Scientist: The target is a DUF1993 family protein from Celeribacter, possibly just one domain of it: MTEFATATLATFRHYLAQIDRLVIRIAGEPQSARLFSLKVSPDGFDVAQQLGIALNFAARAVYPVVGRELPAWPETFPEEVLRSFGAQISEALATVAPADFADAPVSHVAGFAELEQPPADYMIRFALPNMMFHFAMAYAALRADGVDIGKSDFDGLHAYPSGFAFDD

The starting design is a 79-residue minibinder: SDKYYNLLADSLIRVAIGVSLHIPGITDKEAEDLFKDLFESNGLDPNSERGKKFVDKFKEEYKNAPDKKDEYDEFFFNS

The predicted pose of the binder on its target:
């Protein structure tokens, strides 16, 4: 239980940090507005929307576990909104200890079905994959445009099995 | 733990397939590499005996994934 909960919390903290680093990286580019507007496909979400949705799923994982009401969602995701929203979620996540995981199922909607799942199943099988998907779609749009980013810009853990140094 | 490993590995398969279905022109090799990158990014070794079984599971599920694209889209876009 404790090991499992600890690993789950660490994973969400990690991807929240990686999303924030990507936002900062894009904002530092000369054409940041254009980069935030990139899409993998014309009928999909742009980079800013993908990152905002990824943060939404992180909030949907964290707030139910701590018994807090989900915050209101912004309609748009400029840099300052992405960063402040990510910071709010990270603050809430910092209040979660492994003992805070409830054994009671967590209700949610996946597609058009209502589901009750154990907290671990909800976080790992629903919330985490949705956060990662939208983050990966933002990453893919930037890569397709030729932005010089690698696996470490997506994750920062690529070169780090236990006990290892930074990439390059 | 084994429970965490299996839950995470299965979730990473779903993510890798979902993303691959939305990248125009992606090859099977590129989709497999995306999965391996996600695996490694989460501290899992795709070259281990256990990891190779999940790489094989990814490859098998990916073969039928285009026929199930609506299910992946429902999971990722209608949640």
């Amino acid at each position: 239980m404790t090991e499992f909960a600890t690993a789950t919390l660490a994973t969400f903290r990690h991807y929240l940090a990686q999303i924030d680093r990507l936002v900062i990286r894009i904002a530092g580019e000369p054409q940041s507005a254009r980069l935030f507007s990139l899409k993998v496909s014309p009928d999909g979400f742009d980079v800013a929307q993908q990152l905002g949705i990824a943060l939404n799923f992180a909030a949907r994982a964290v707030y139910p576990v701590v018994g807090r009401e989900l915050p209101a969602w912004p309609e748009t995701f400029p840099e300052e909104v992405l960063r402040s929203f990510g910071a709010q979620i990270s603050e809430a996540l910092a209040t979660v200890a492994p003992a805070d995981f409830a054994d009671a199922p967590v209700s949610h909607v996946a597609g058009f079905a209502e589901l009750e799942q154990p907290p671990a199943d909800y976080m790992i099988r629903f919330a985490l994959p949705n956060m990662m998907f939208h983050f990966a779609m933002a990453y893919a749009a930037l890569r397709a445009d030729g932005v010089d980013i690698g696996k470490s810009d997506f994750d920062g853990l690529h070169a780090y099995p236990s006990g290892f140094a930074f990439d390059d | 733990s084994d429970k965490y490993y299996n839950l995470l590995a299965d979730s990473l398969i779903r993510v890798a397939i979902g993303v691959s279905l939305h990248i125009p022109g992606i090859t099977d090799k590129e989709a497999e590499d995306l999965f391996k990158d996600l695996f490694e990014s989460n501290g899992l070794d795709p070259n281990s005996e256990r990891g190779k079984k999940f790489v094989d599971k990814f490859k098998e599920e990916y073969k039928n994934a285009p026929d199930k694209k609506d299910e992946y889209d429902e999971f990722f876009f209608n949640s």

Where does it sit?

Colleague: On a largely helical surface. The binder's first helix lies along target I124, P129, M132 and F133, its second reaches target Y15, K151 and F154, and its third meets target F112, F126, N130 and H134. All structures and binding changes here are computed, not measured.

Scientist: The starting design is the current lead, then. Which way does affinity move with N42Y+F76Y?

Colleague: Sharply downward, in the prediction. Y42 spreads over target T11, Y15, L128 and M132, but gives up asparagine's hydrogen bond to Y15. Y76 keeps target F133 while losing N130 and a backbone hydrogen bond to H134. The whole binder shifts, and neither mutation can be blamed alone.

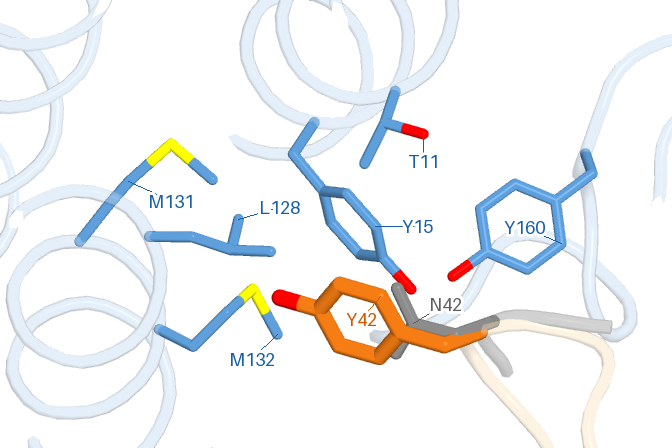
N42Y near target Y15, L128 and M132, with the old side chain gray, the new one orange and target residues blue. The close-ups each come from a single predicted structure, whose polar contacts are dashed; the discussion ignores those that don't recur across predictions.

Scientist: Is V19I+F75M favourable?

Colleague: No, it is predicted to be very unfavourable. In the first helix, I19 keeps target F133 and M137 and adds A136. In the third, F75 lies against target F126, P129 and N130, whereas methionine only grazes N130. The pose moves too. Losing the ring's broad surface may be the cost, though the pair leaves that open.

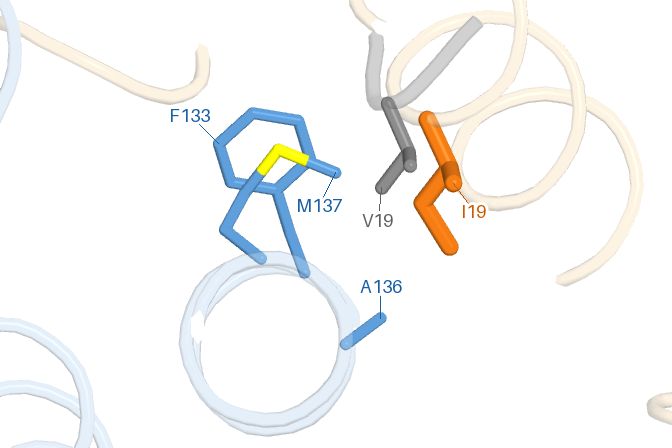
V19I beside target F133, A136 and M137.

Scientist: What's the likely effect of P24W+E74R?

Colleague: Likely no real change in predicted binding, so the current lead stays. Loop residue P24 hardly reaches target V40, and tryptophan finds no lasting partner. R74 stays against target F112 but loses G111 and the hydrogen bond to F112's backbone. That bond appears dispensable here.

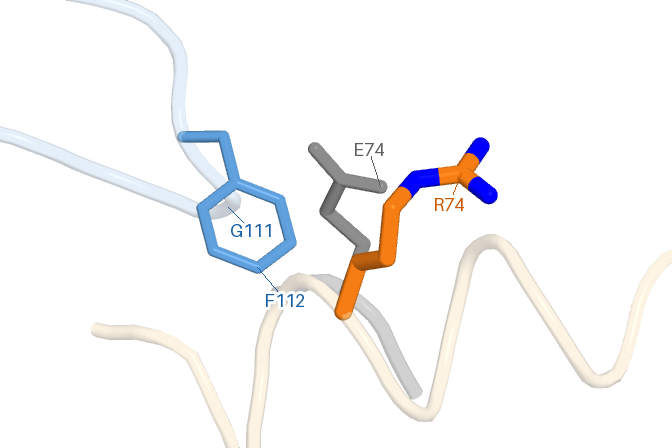
E74R beside target G111 and F112.

Scientist: Where does F76L take the affinity?

Colleague: Far down, as modelled. Leucine still meets target F133, but the N130 contact and the backbone bond to H134 go. The binder shifts, and its neighbouring F77 loses target F45. This mutation stands alone, so hydrophobicity is evidently not enough: the flat ring may help seat the whole third helix.

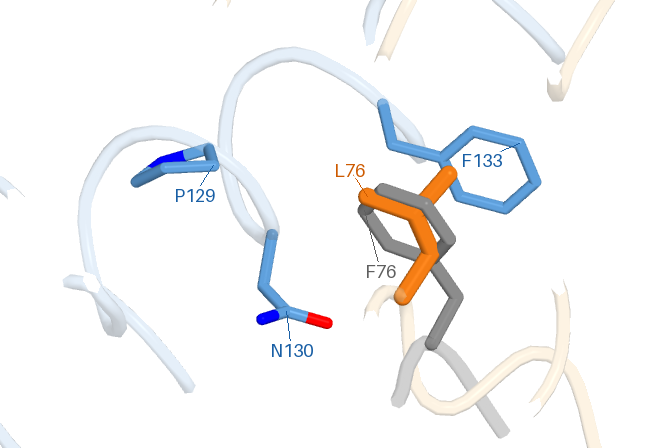
F76L among target P129, N130 and F133.

Scientist: Does S11K+E40Q favour binding?

Colleague: It is predicted to be neutral. K11 loses serine's hydrogen bond to the target I124 backbone and lies along R125 and P129. Q40, being uncharged, gives up the salt bridge to target K151, and its hydrogen bond to H158 goes too. Either these polar links matter little, or new contacts offset them.

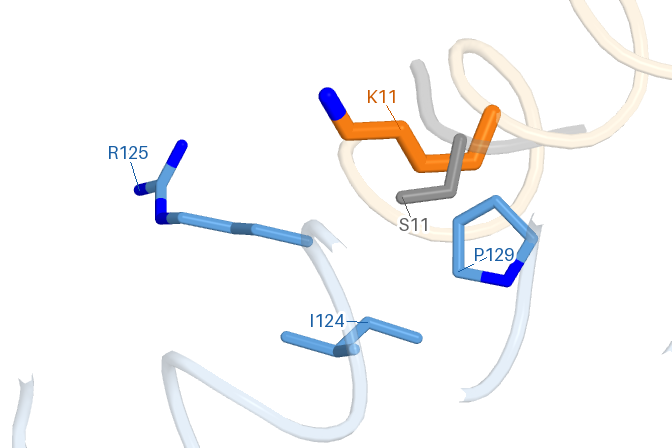
S11K near target I124, R125 and P129.

Scientist: What should I expect from L38V+F75L?

Colleague: A loss in predicted binding. In the second helix, the shorter V38 no longer reaches target F154 and merely brushes M132. L75 lets go of target F126 and P129. Both mutations remove hydrophobic contact, so either could be responsible.

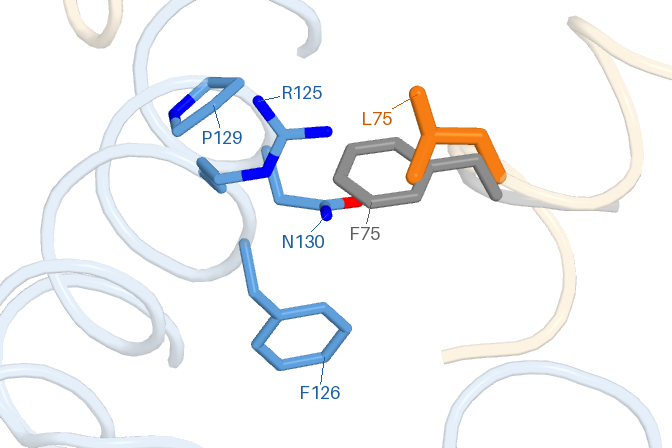
F75L near target F126, P129 and N130.

Scientist: Which direction does S41A go?

Colleague: Upward in computed affinity, and it becomes the current lead. Serine rests against target D155. Alanine keeps that contact, adds F154, and its backbone accepts a hydrogen bond from target Y15. Alanine suits helices, and dropping the hydroxyl probably lets this one settle closer to the aromatic rings.

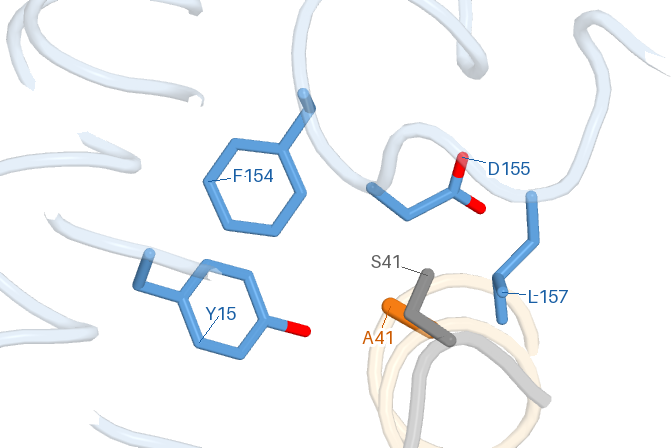
S41A among target Y15, F154 and D155.

Scientist: With A41 in place, is S11L+S79D a favourable change?

Colleague: No, the prediction is strongly unfavourable. L11 touches target I124 and P129 but cannot make serine's hydrogen bond. At the binder's C-terminus, S79 contacts target F126 and hydrogen-bonds with R60 and G111, while aspartate is left just skimming R60, despite their opposite charges. The earlier S11K pair lost the same bond at position 11 without apparent harm, which casts suspicion on D79 without clearing leucine.

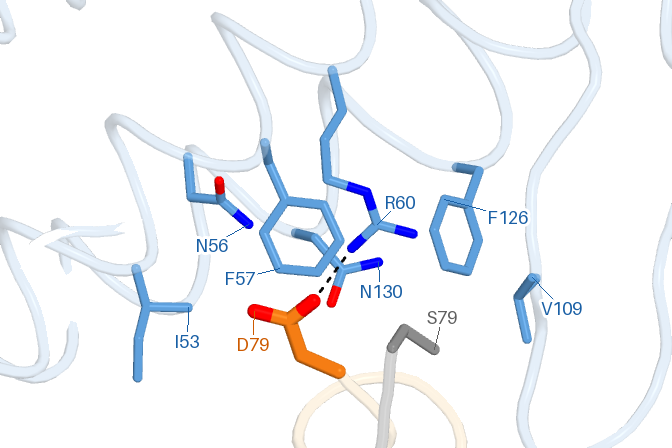
S79D near target F57, R60 and F126.

Scientist: What's the likely result of L7M+H22N, both in the first helix?

Colleague: A gain in binding is expected, and both are carried into the current lead. M7 keeps leucine's contacts with target I124 and R125 and extends to A120 and D121. N22 meets target M137 just as histidine does. Binder E74 also regains its hydrogen bond to target F112. Methionine's flexible reach is a plausible explanation, but N22 may contribute.

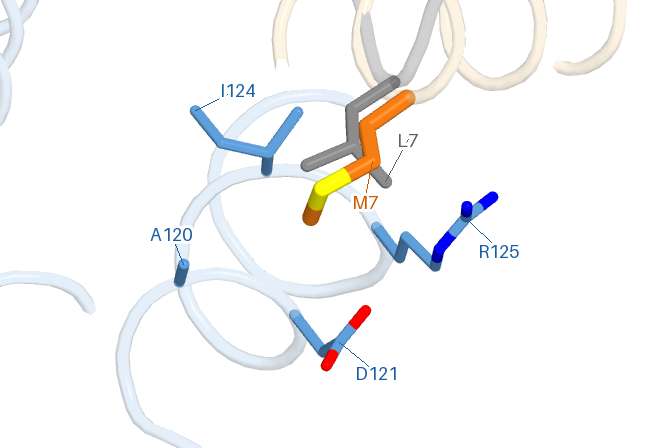
L7M along target A120, D121, I124 and R125.

Scientist: How does affinity move with N42Y+S79E?

Colleague: Steeply downward, by the prediction. N42 now touches only target M132, and tyrosine adds Y15 and L128. But E79 has no stable contact, giving up target F57, R60, G111 and F126. Both pairs with an acid at 79 fare badly, perhaps because that spot needs something small and neutral. Both pairs with Y42 also fare badly, so the blame is unresolved.

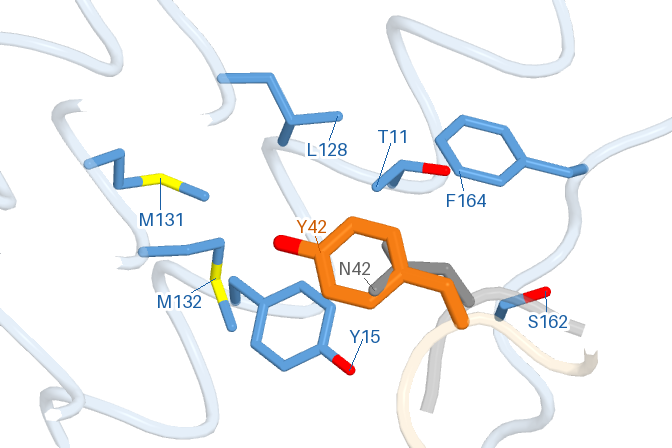
N42Y beside target Y15, L128 and M132.

Scientist: Is F76M favourable?

Colleague: No, modelled binding is much weaker. Methionine retains target P129 and F133 but, like leucine, loses N130 and the backbone bond to H134. Phenylalanine's shape probably holds the main chain where that bond can form.

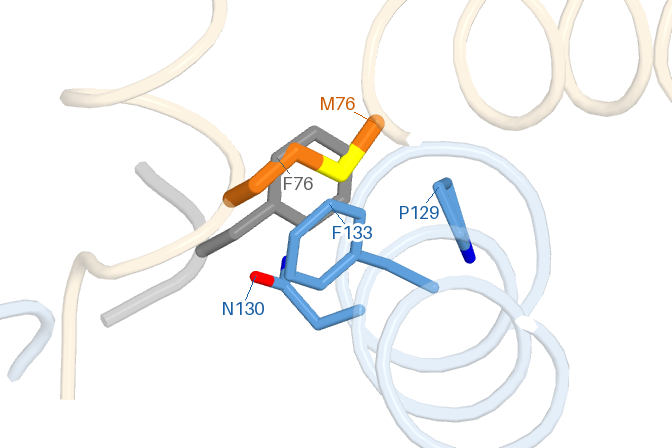
F76M among target P129, N130 and F133.

Scientist: What is L38R+N78D likely to do?

Colleague: It is expected to weaken binding. R38 stays on target F154 and forms a salt bridge with D155, while D78, in the tail, trades target G111 for a salt bridge with R60. Meanwhile binder V15 loses target F133, F77 loses H134, and A41 loses its bond to Y15. Charge pairs must compete with water, and these apparently don't repay the disturbed packing.

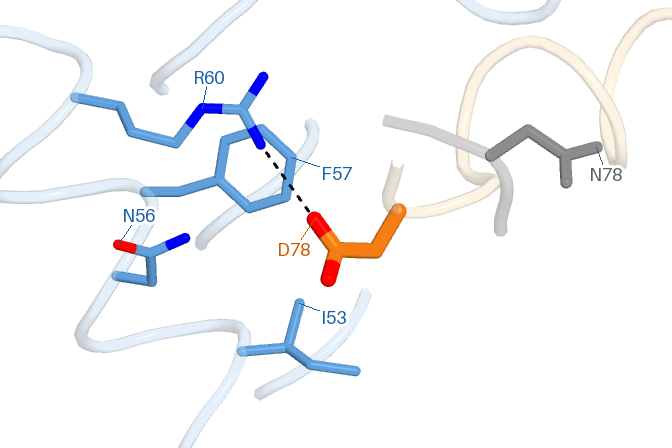
N78D near target F57 and R60, with the old binder laid onto the new pose.

Scientist: Which way does K3Y push the affinity?

Colleague: Nowhere; predicted affinity stays about level. K3, near the start of the first helix, has no regular partner, and tyrosine adds a hydrogen bond to target D121. A bond at the rim may be worth little more than the bonds to water it replaces. The current lead keeps K3.

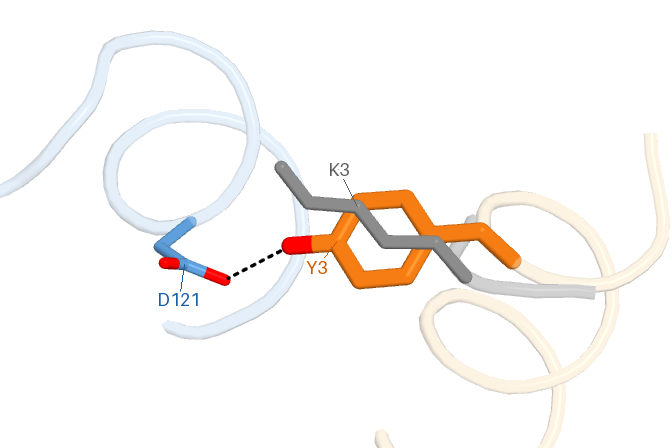
K3Y beside target D121.

Scientist: Would L44E+F75I be favourable?

Colleague: No, a large loss is predicted. Loop position 44 stays clear of the target with either side chain. I75 loses target A110, F126 and P129, and nearby binder E74 and N78 come away from target G111. That fits a need for the ring at 75, although E44 could be affecting the binder's fold.

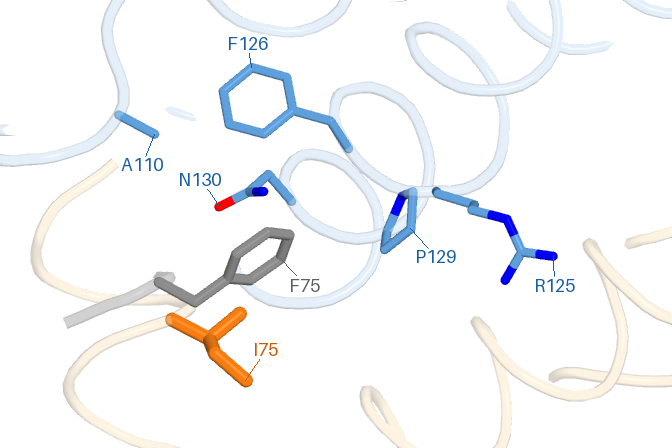
F75I near target A110, F126 and P129.

Scientist: And the likely effect of F35L+N42L?

Colleague: The model predicts stronger binding, making this the current lead. Position 35, in the second helix, has no sustained target contact before or after. L42 adds target Y15 and L128 to M132, covering a hydrophobic patch that suits asparagine poorly. Tyrosine reaches those same residues, so contacts alone don't explain the difference. Leucine may fit more easily, but the partner mutations differ, and L35 could help from within the binder.

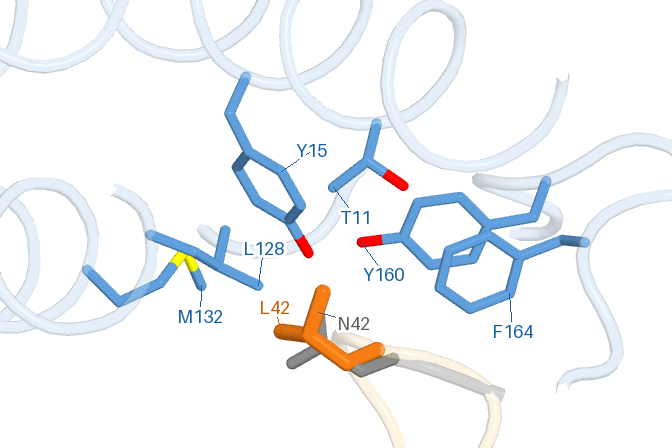
N42L among target Y15, L128 and M132.

Scientist: Which design is best overall?

Colleague: That one, carrying L7M+H22N+F35L+S41A+N42L. It is predicted to bind far better than the start, with a confidently modelled interface. Its sequence is: SDKYYNMLADSLIRVAIGVSLNIPGITDKEAEDLLKDLFEALGLDPNSERGKKFVDKFKEEYKNAPDKKDEYDEFFFNS

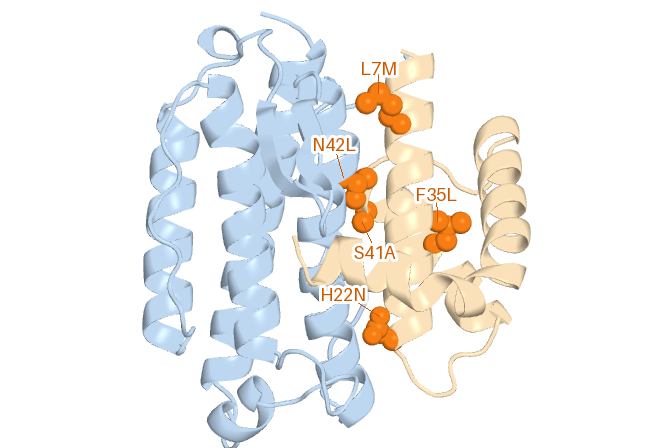
The final complex, with the target pale blue, the binder pale orange and side chains that differ from the start as orange spheres.

Scientist: So what does this target want from a binder?

Colleague: The predictions favour hydrophobic side chains of the right shape. The clearest case is phenylalanine at binder position 76, against target N130 and F133. Phenylalanine at 75, against target F126, also looks important, though that evidence comes from paired mutations. Binder V15, V19 and F77 complete the cover around target F133.

In the second helix, they favour a small alanine at 41, with leucines at 38 and 42 facing target F154 and the Y15, L128 and M132 patch. In the first, the flexible M7 suits the stretch from target A120 to R125, with the caveat that M7 and L42 each arrive with a partner. At the tail, a small, neutral S79 fits between target R60, G111 and F126.

They argue against aliphatic replacements at 75 or 76 and, less firmly, against acids at 79 or tyrosine at 42. Extra salt bridges and rim hydrogen bonds bring no predicted gain in these trials, so avoid trading close packing for them.